# Editing a minibinder against a cupin domain

Our target is a cupin type-2 domain-containing protein from Bacteroidota: MTKFEKGKVFKATEVIDYTDGGVVSKEFIHSNAGSVTVFSFDAGQGLSEHTAPYDALLQVIDGVMELTVEDKVFDIKSGESFVIPSGARHSVKANERFKMVITMIRG

We start from this minibinder of 82 residues: NLEGKEIKRKIKFTLILNFKDGSSVAFIRTDEADDNGTNEMTPSELKDLKRFIAEYLSMQFGEILAQIKSQTIKVRYYLEVN

Here is the predicted structure of the unmutated complex.
């Protein structure tokens, strides 16, 4: 169960800081129905190719994310979004540091 | 006079994966710590740690799991003033 403070106005970019050599995450919401998580990626970091059993909404809020989905490469800029289909192979690369919010809904 | 600064106790999970090719990645998750008056991990925090580890290991799907040489798990408490 997430301890993120509810009922308060916040900016997602300010909730999380970059860490040298790191991928940092913090959950806004986590329940049986799904999750909302903010990430920061230091330059040179990423997530190896994987799949998820649910659609994932990615919203870039700082920097530029390189997303590969089923061997197609996309650059997703701040203010842009992408929905990764359930079961699709995907990977993430930070050519420069970036922040994003991922929303997953289960069911 | 009711709204002042708060000191919030935080917990930080770190998972470091070292790969056979010499590269590494650090995964970090922060959250507010349970308010139990100790620095001993609560059952709820332990559950969250296990979920964090499982989530990031699942992202190292299939062939990538075989490339992990070693892993390190760290848990740290700290105070944050806002």
């Amino acid at each position: 169960m997430t301890k993120f403070e509810k009922g308060k106005v916040f900016k997602a970019t300010e909730v999380i800081d970059y860490t040298d050599g790191g991928v940092v995450s913090k959950e806004f919401i986590h329940s049986n129905a799904g999750s909302v998580t903010v990430f920061s990626f230091d330059a040179g970091q990423g997530l190896s190719e994987h799949t998820a059993p649910y659609d994932a909404l990615l919203q870039v809020i700082d920097g530029v994310m390189e997303l590969t989905v089923e061997d197609k490469v996309f650059d997703i800029k701040s203010g842009e979004s992408f929905v990764i289909p359930s079961g699709a192979r995907h990977s993430v690369k930070a050519n420069e540091r970036f922040k994003m919010v991922i929303t997953m809904i289960r069911g | 006079n009711l709204e002042g600064k708060e000191i919030k106790r935080k917990i930080k999970f770190t998972l470091i994966l070292n790969f056979k090719d010499g590269s590494s990645v650090a995964f970090i998750r922060t959250d507010e710590a349970d308010d139990n008056g100790t620095n001993e991990m609560t059952p709820s925090e332990l559950k969250d740690l296990k979920r964090f580890i499982a989530e990031y290991l699942s992202m190292q799907f299939g062939e990538i799991l075989a490339q992990i040489k070693s892993q390190t798990i760290k848990v740290r408490y700290y105070l944050e003033v806002n």

Let's look at the site. The binder's second strand pairs with a target strand through backbone hydrogen bonds to the target's V23 and S25. The binder's first helix and the loop after it lie against the target's F39, L47, S48 and H50. Around them are charged target residues, including K3, E5, K26 and E27.

Each design edits the best one so far, which we call the incumbent. All the structures and binding effects here are computed, and it would take experiments to confirm them.

## The paired strand

We begin with I28L/R29K, in the binder's second strand, and computed binding goes down. In the incumbent, I28 rests against the target's T19 and V24 while its backbone takes part in the strand pairing. The binder's R29 hydrogen-bonds to target S25 and forms a salt bridge with target E27. The variant cannot be placed reliably on the target. Both edits preserve chemical character, so shape or reach may matter, but we cannot say which edit is responsible.

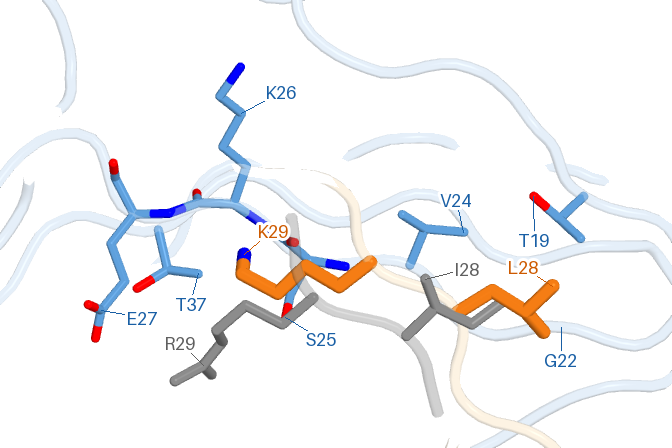
I28L/R29K is laid onto the earlier design's pose, with old side chains gray, new ones orange, and target residues, including T19, V24, S25 and E27, blue. Only one of the repeated predictions is pictured each time, with dashes for its possible hydrogen bonds; the text goes by what most predictions agree on, which may be fewer bonds.

Next comes F27W, on the same strand, and the design is predicted to bind more weakly. The phenylalanine lies against the target's V23 and L47. With tryptophan, no dependable binding position emerges, so we can only infer that the larger ring suits this hydrophobic patch poorly.

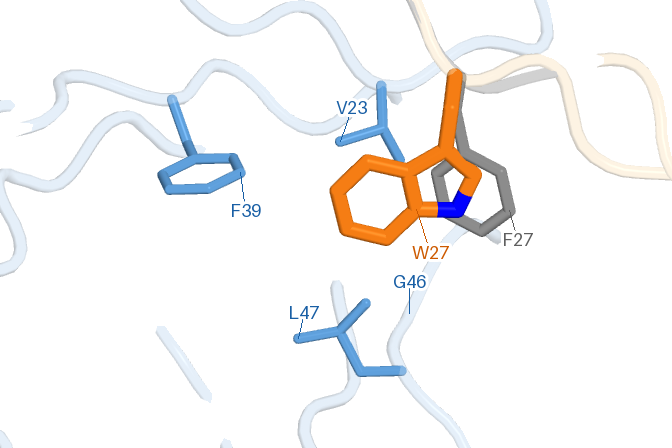
F27W is shown with target V23, F39, G46 and L47.

The pair A26S/E32I, also on this strand, is predicted to be damaging. The binder's A26 pairs through its backbone with target V23, and its E32 leans on target K3. The variant's placement is uncertain. Removing a negative charge beside a lysine could be costly, but the edits are not tested separately.

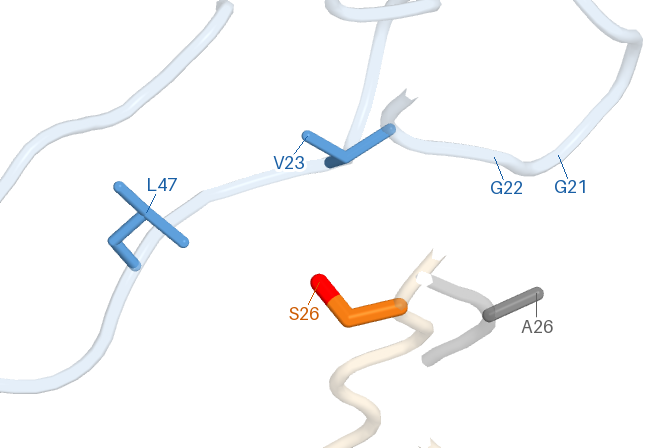
A26S appears beside target G21, G22, V23 and L47.

What about I28V alone? This design is predicted to bind worse, again without a trustworthy pose. Valine keeps isoleucine's branching but is a carbon shorter, which suggests that the full side chain helps fill the space against the target's T19 and V24.

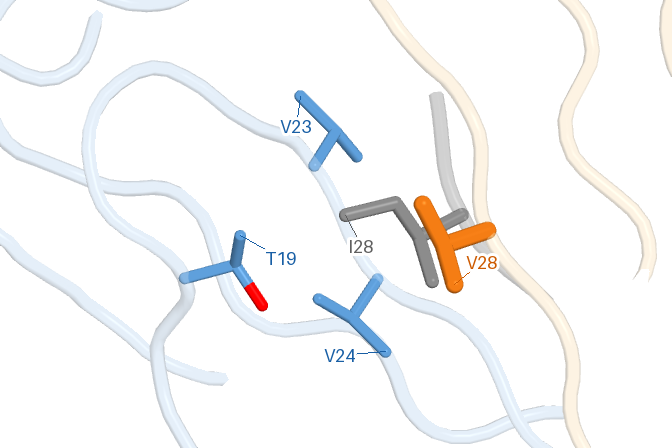
I28V is shown with target T19, V23 and V24.

## The strand and the helix beside it

With T30L/Y56M, the design is predicted to bind far more tightly, and it becomes the incumbent. On the strand, L30 keeps threonine's backbone pairing with target S25 and adds packing against target V24 and K26. Leucine plausibly suits both the valine and the hydrocarbon stem of the lysine. On the first helix, Y56 hydrogen-bonds to target S25 and touches target F39, whereas M56 makes no consistent contact here.

Elsewhere, the binder's R29 gains packing against target S25, and its D48 forms a salt bridge with target K3. Its Q60 and F61 lose their contacts with target S48 and H50, respectively. The leucine offers a tempting explanation, but the credit belongs to the pair.

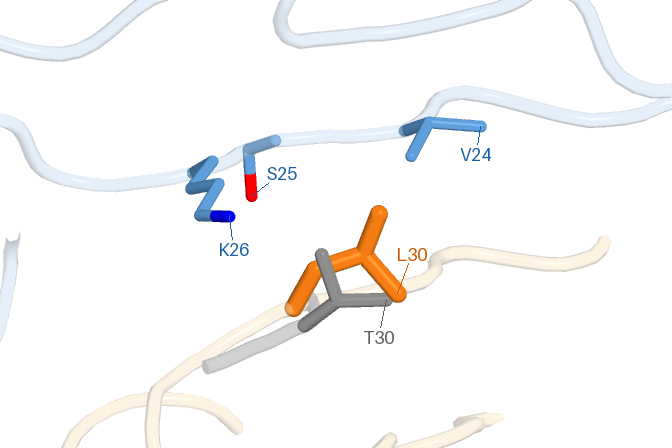
T30L appears with target V24, S25 and K26.

Now take V25Q, earlier on the second strand. Computed binding goes up, and we carry the edit forward. Valine only grazes the target's G21 and Q45, while glutamine hydrogen-bonds to target Q45 and the backbone of target G46. The binder's F27 also regains contact with target L47, and its D48 loses the salt bridge. An amide suits these polar partners, although that does not establish that the new bonds cause the gain.

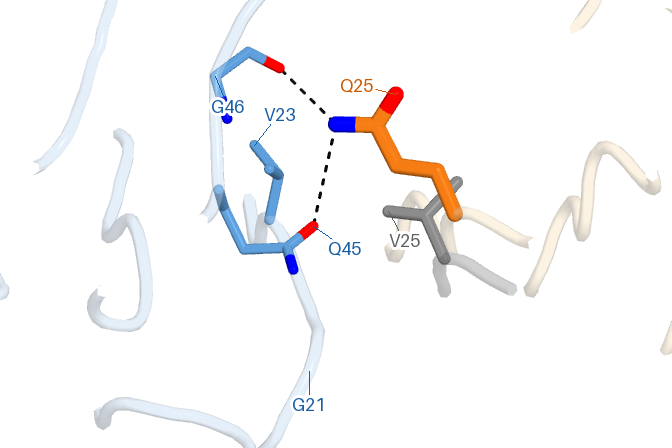
V25Q is shown with target G21, V23, Q45 and G46.

The strand edit R29H is predicted to be damaging, so the incumbent stays. Histidine still hydrogen-bonds to target S25 and lies against target K26 and E27, but arginine's salt bridge to E27 is gone. Histidine is shorter and mostly uncharged, so it probably complements that glutamate less well.

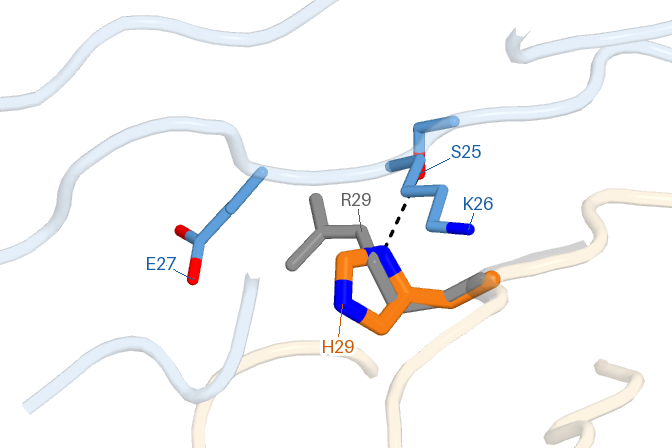
R29H appears beside target S25, K26 and E27.

## The loop after the first helix

Our next design carries F61S and is predicted to bind better, making it the incumbent. Just before this edit, the binder's F61 is back in contact with target H50. S61 gives up that packing and makes hydrogen bonds involving the backbone with target S48 and E49. The binder's M56 now reaches target F39, and its M59 trades a backbone hydrogen bond with target S48 for one with H50. A small residue may let the two loops settle closer together.

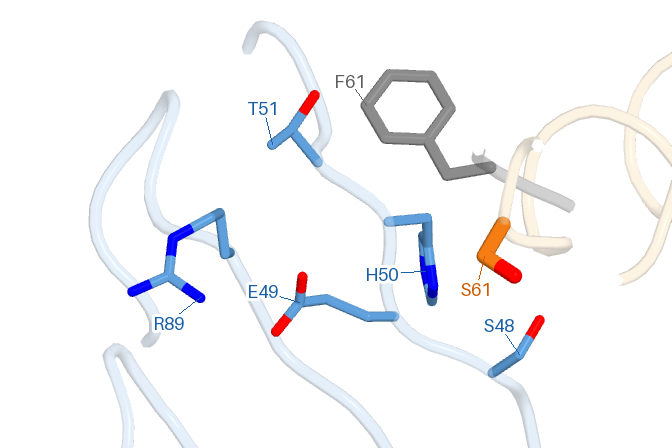
F61S is shown with target residues including S48, E49 and H50.

## The edges of the site

K10A, on the binder's first strand, leaves computed binding about level. Lysine sits near the target's K26, a like charge, while alanine has no lasting contact. The binder's E32 also loses a salt bridge to that target lysine, which might offset any relief from repulsion. We keep K10.

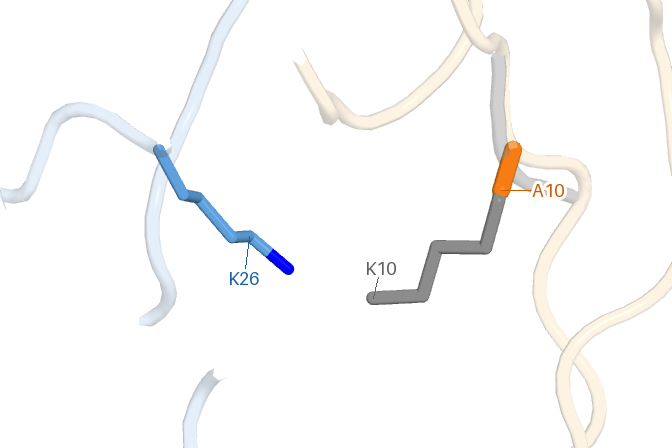
K10A appears with target K26.

E6R/Q25M is predicted to be tolerated, with no clear gain, and the incumbent stands. In a binder loop, E6 forms a salt bridge with target K8 but lies near the like-charged target E5; arginine engages neither steadily. On the strand, M25 merely brushes target G46, without glutamine's hydrogen bonds. The effects could each be small, or they could cancel.

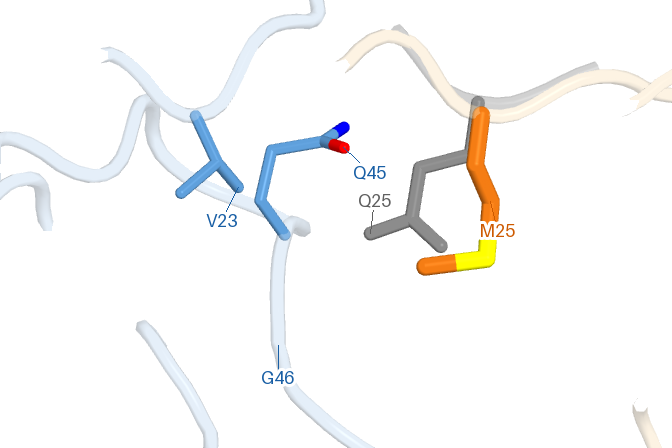
Q25M is shown with target V23, Q45 and G46.

With Q25T alone, computed binding is essentially unchanged. Threonine loses the hydrogen bonds and only skims the target's G21 and Q45, much as valine does. Those bonds therefore seem dispensable, and the contacts do not explain why valine fares worse. Glutamine stays.

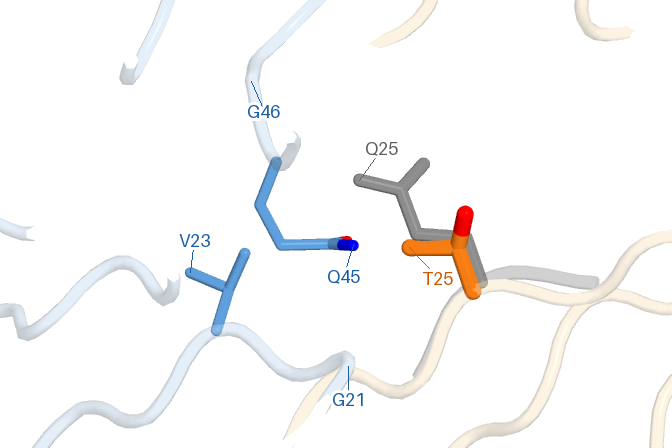
Q25T appears beside target G21, V23, Q45 and G46.

The D31N design is predicted to bind about as well as the incumbent, and is not carried forward. Near the end of the second strand, aspartate lightly touches target T2 and K3, and asparagine just K3. The salt bridge from binder E32 to target K26 disappears too, at little apparent cost.

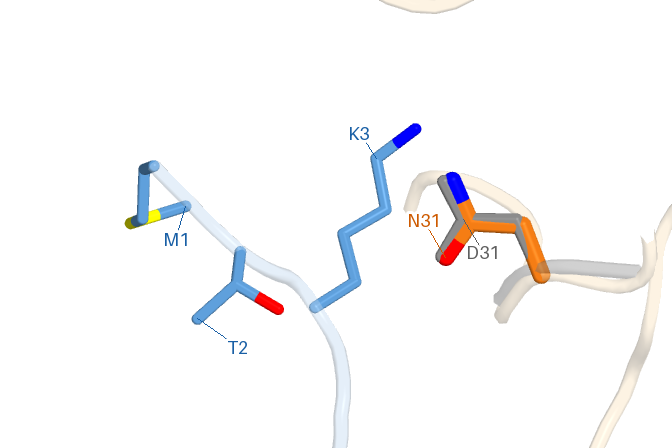
D31N is shown with target M1, T2 and K3.

For A26T, computed binding holds steady, and we keep alanine. Both residues pair with target V23 through the backbone, an interaction that seems to leave some freedom in the side chain.

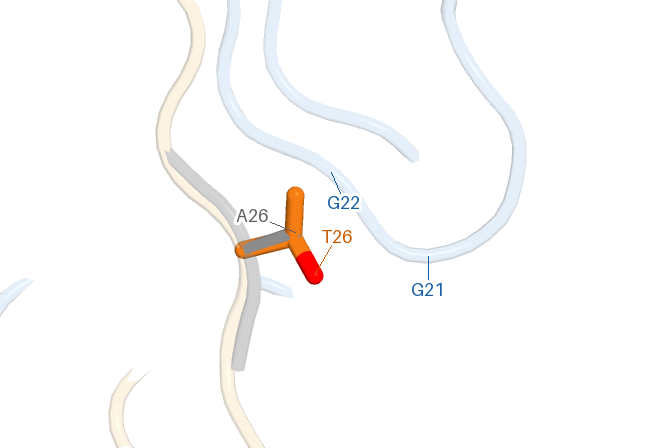
A26T appears with target G21 and G22.

E32Q, at the strand's end, is predicted to be tolerated, without displacing the incumbent. Glutamine still rests on target K3 but cannot form the salt bridge with target K26, and the binder's L30 loses contact with that same K26. A negative charge appears optional here.

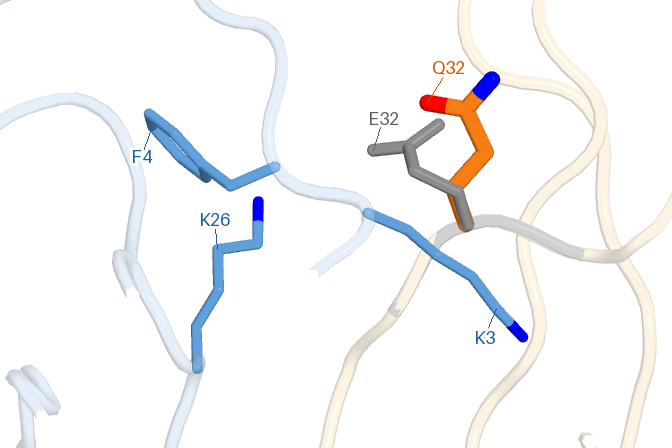
E32Q is shown with target K3, F4 and K26.

## The face of the first helix

Turning to E55D, we see little change in computed binding. Either side chain puts a negative charge near the target's E27, so shortening it presumably leaves any repulsion in place. The binder keeps E55.

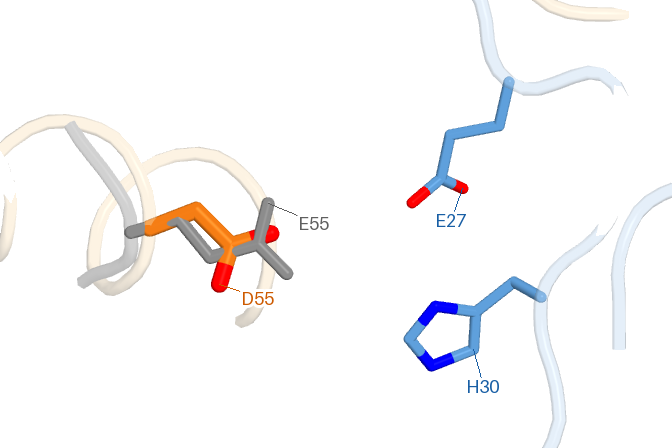
E55D appears beside target E27 and H30.

The F27M/M59W design is predicted to bind more weakly, and we retain neither edit. On the strand, phenylalanine's packing against target V23 and L47 dwindles to a glancing contact with V23. On the helix, W59 keeps methionine's contacts with target L47 and H50 and adds target F39. Meanwhile, the binder's M56 loses that F39 contact, and its Q25 loses the hydrogen bond to target Q45. Losing the ring, crowding by tryptophan, or both could account for the drop.

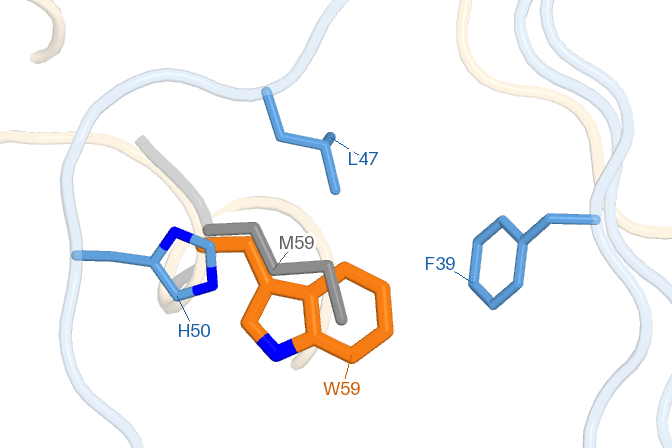
M59W is shown with target F39, L47 and H50.

## What this target wants

The best design overall carries V25Q/T30L/Y56M/F61S and is predicted to bind far better than the start: NLEGKEIKRKIKFTLILNFKDGSSQAFIRLDEADDNGTNEMTPSELKDLKRFIAEMLSMQSGEILAQIKSQTIKVRYYLEVN

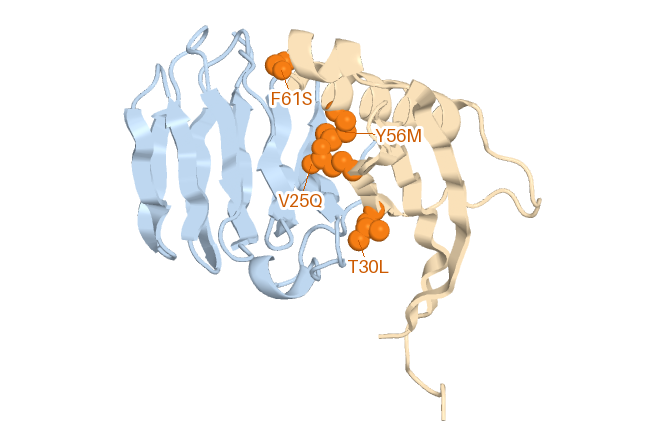
The whole final complex is shown with the target pale blue, the binder pale orange, and side chains that differ from the start as orange spheres.

The predictions favor a binder strand that pairs with the target's V23 to S25 and presents closely fitting side chains. That means phenylalanine at binder position 27 for target V23 and L47, isoleucine at 28 for target T19 and V24, and arginine at 29 for target E27. Hydrophobic L30 and M56 are favored together in the binder, as is a small serine at 61, where the backbone can meet the target's loop. At binder position 25, glutamine is preferred to valine, though threonine does about as well as glutamine.

The predictions are more forgiving at binder positions 10, 31 and 32, where a charge can be removed with little effect, although A26S/E32I fares worse as a pair. The main thing to avoid is disturbing binder positions 27 to 29: every design that alters them, even conservatively, is predicted to bind worse.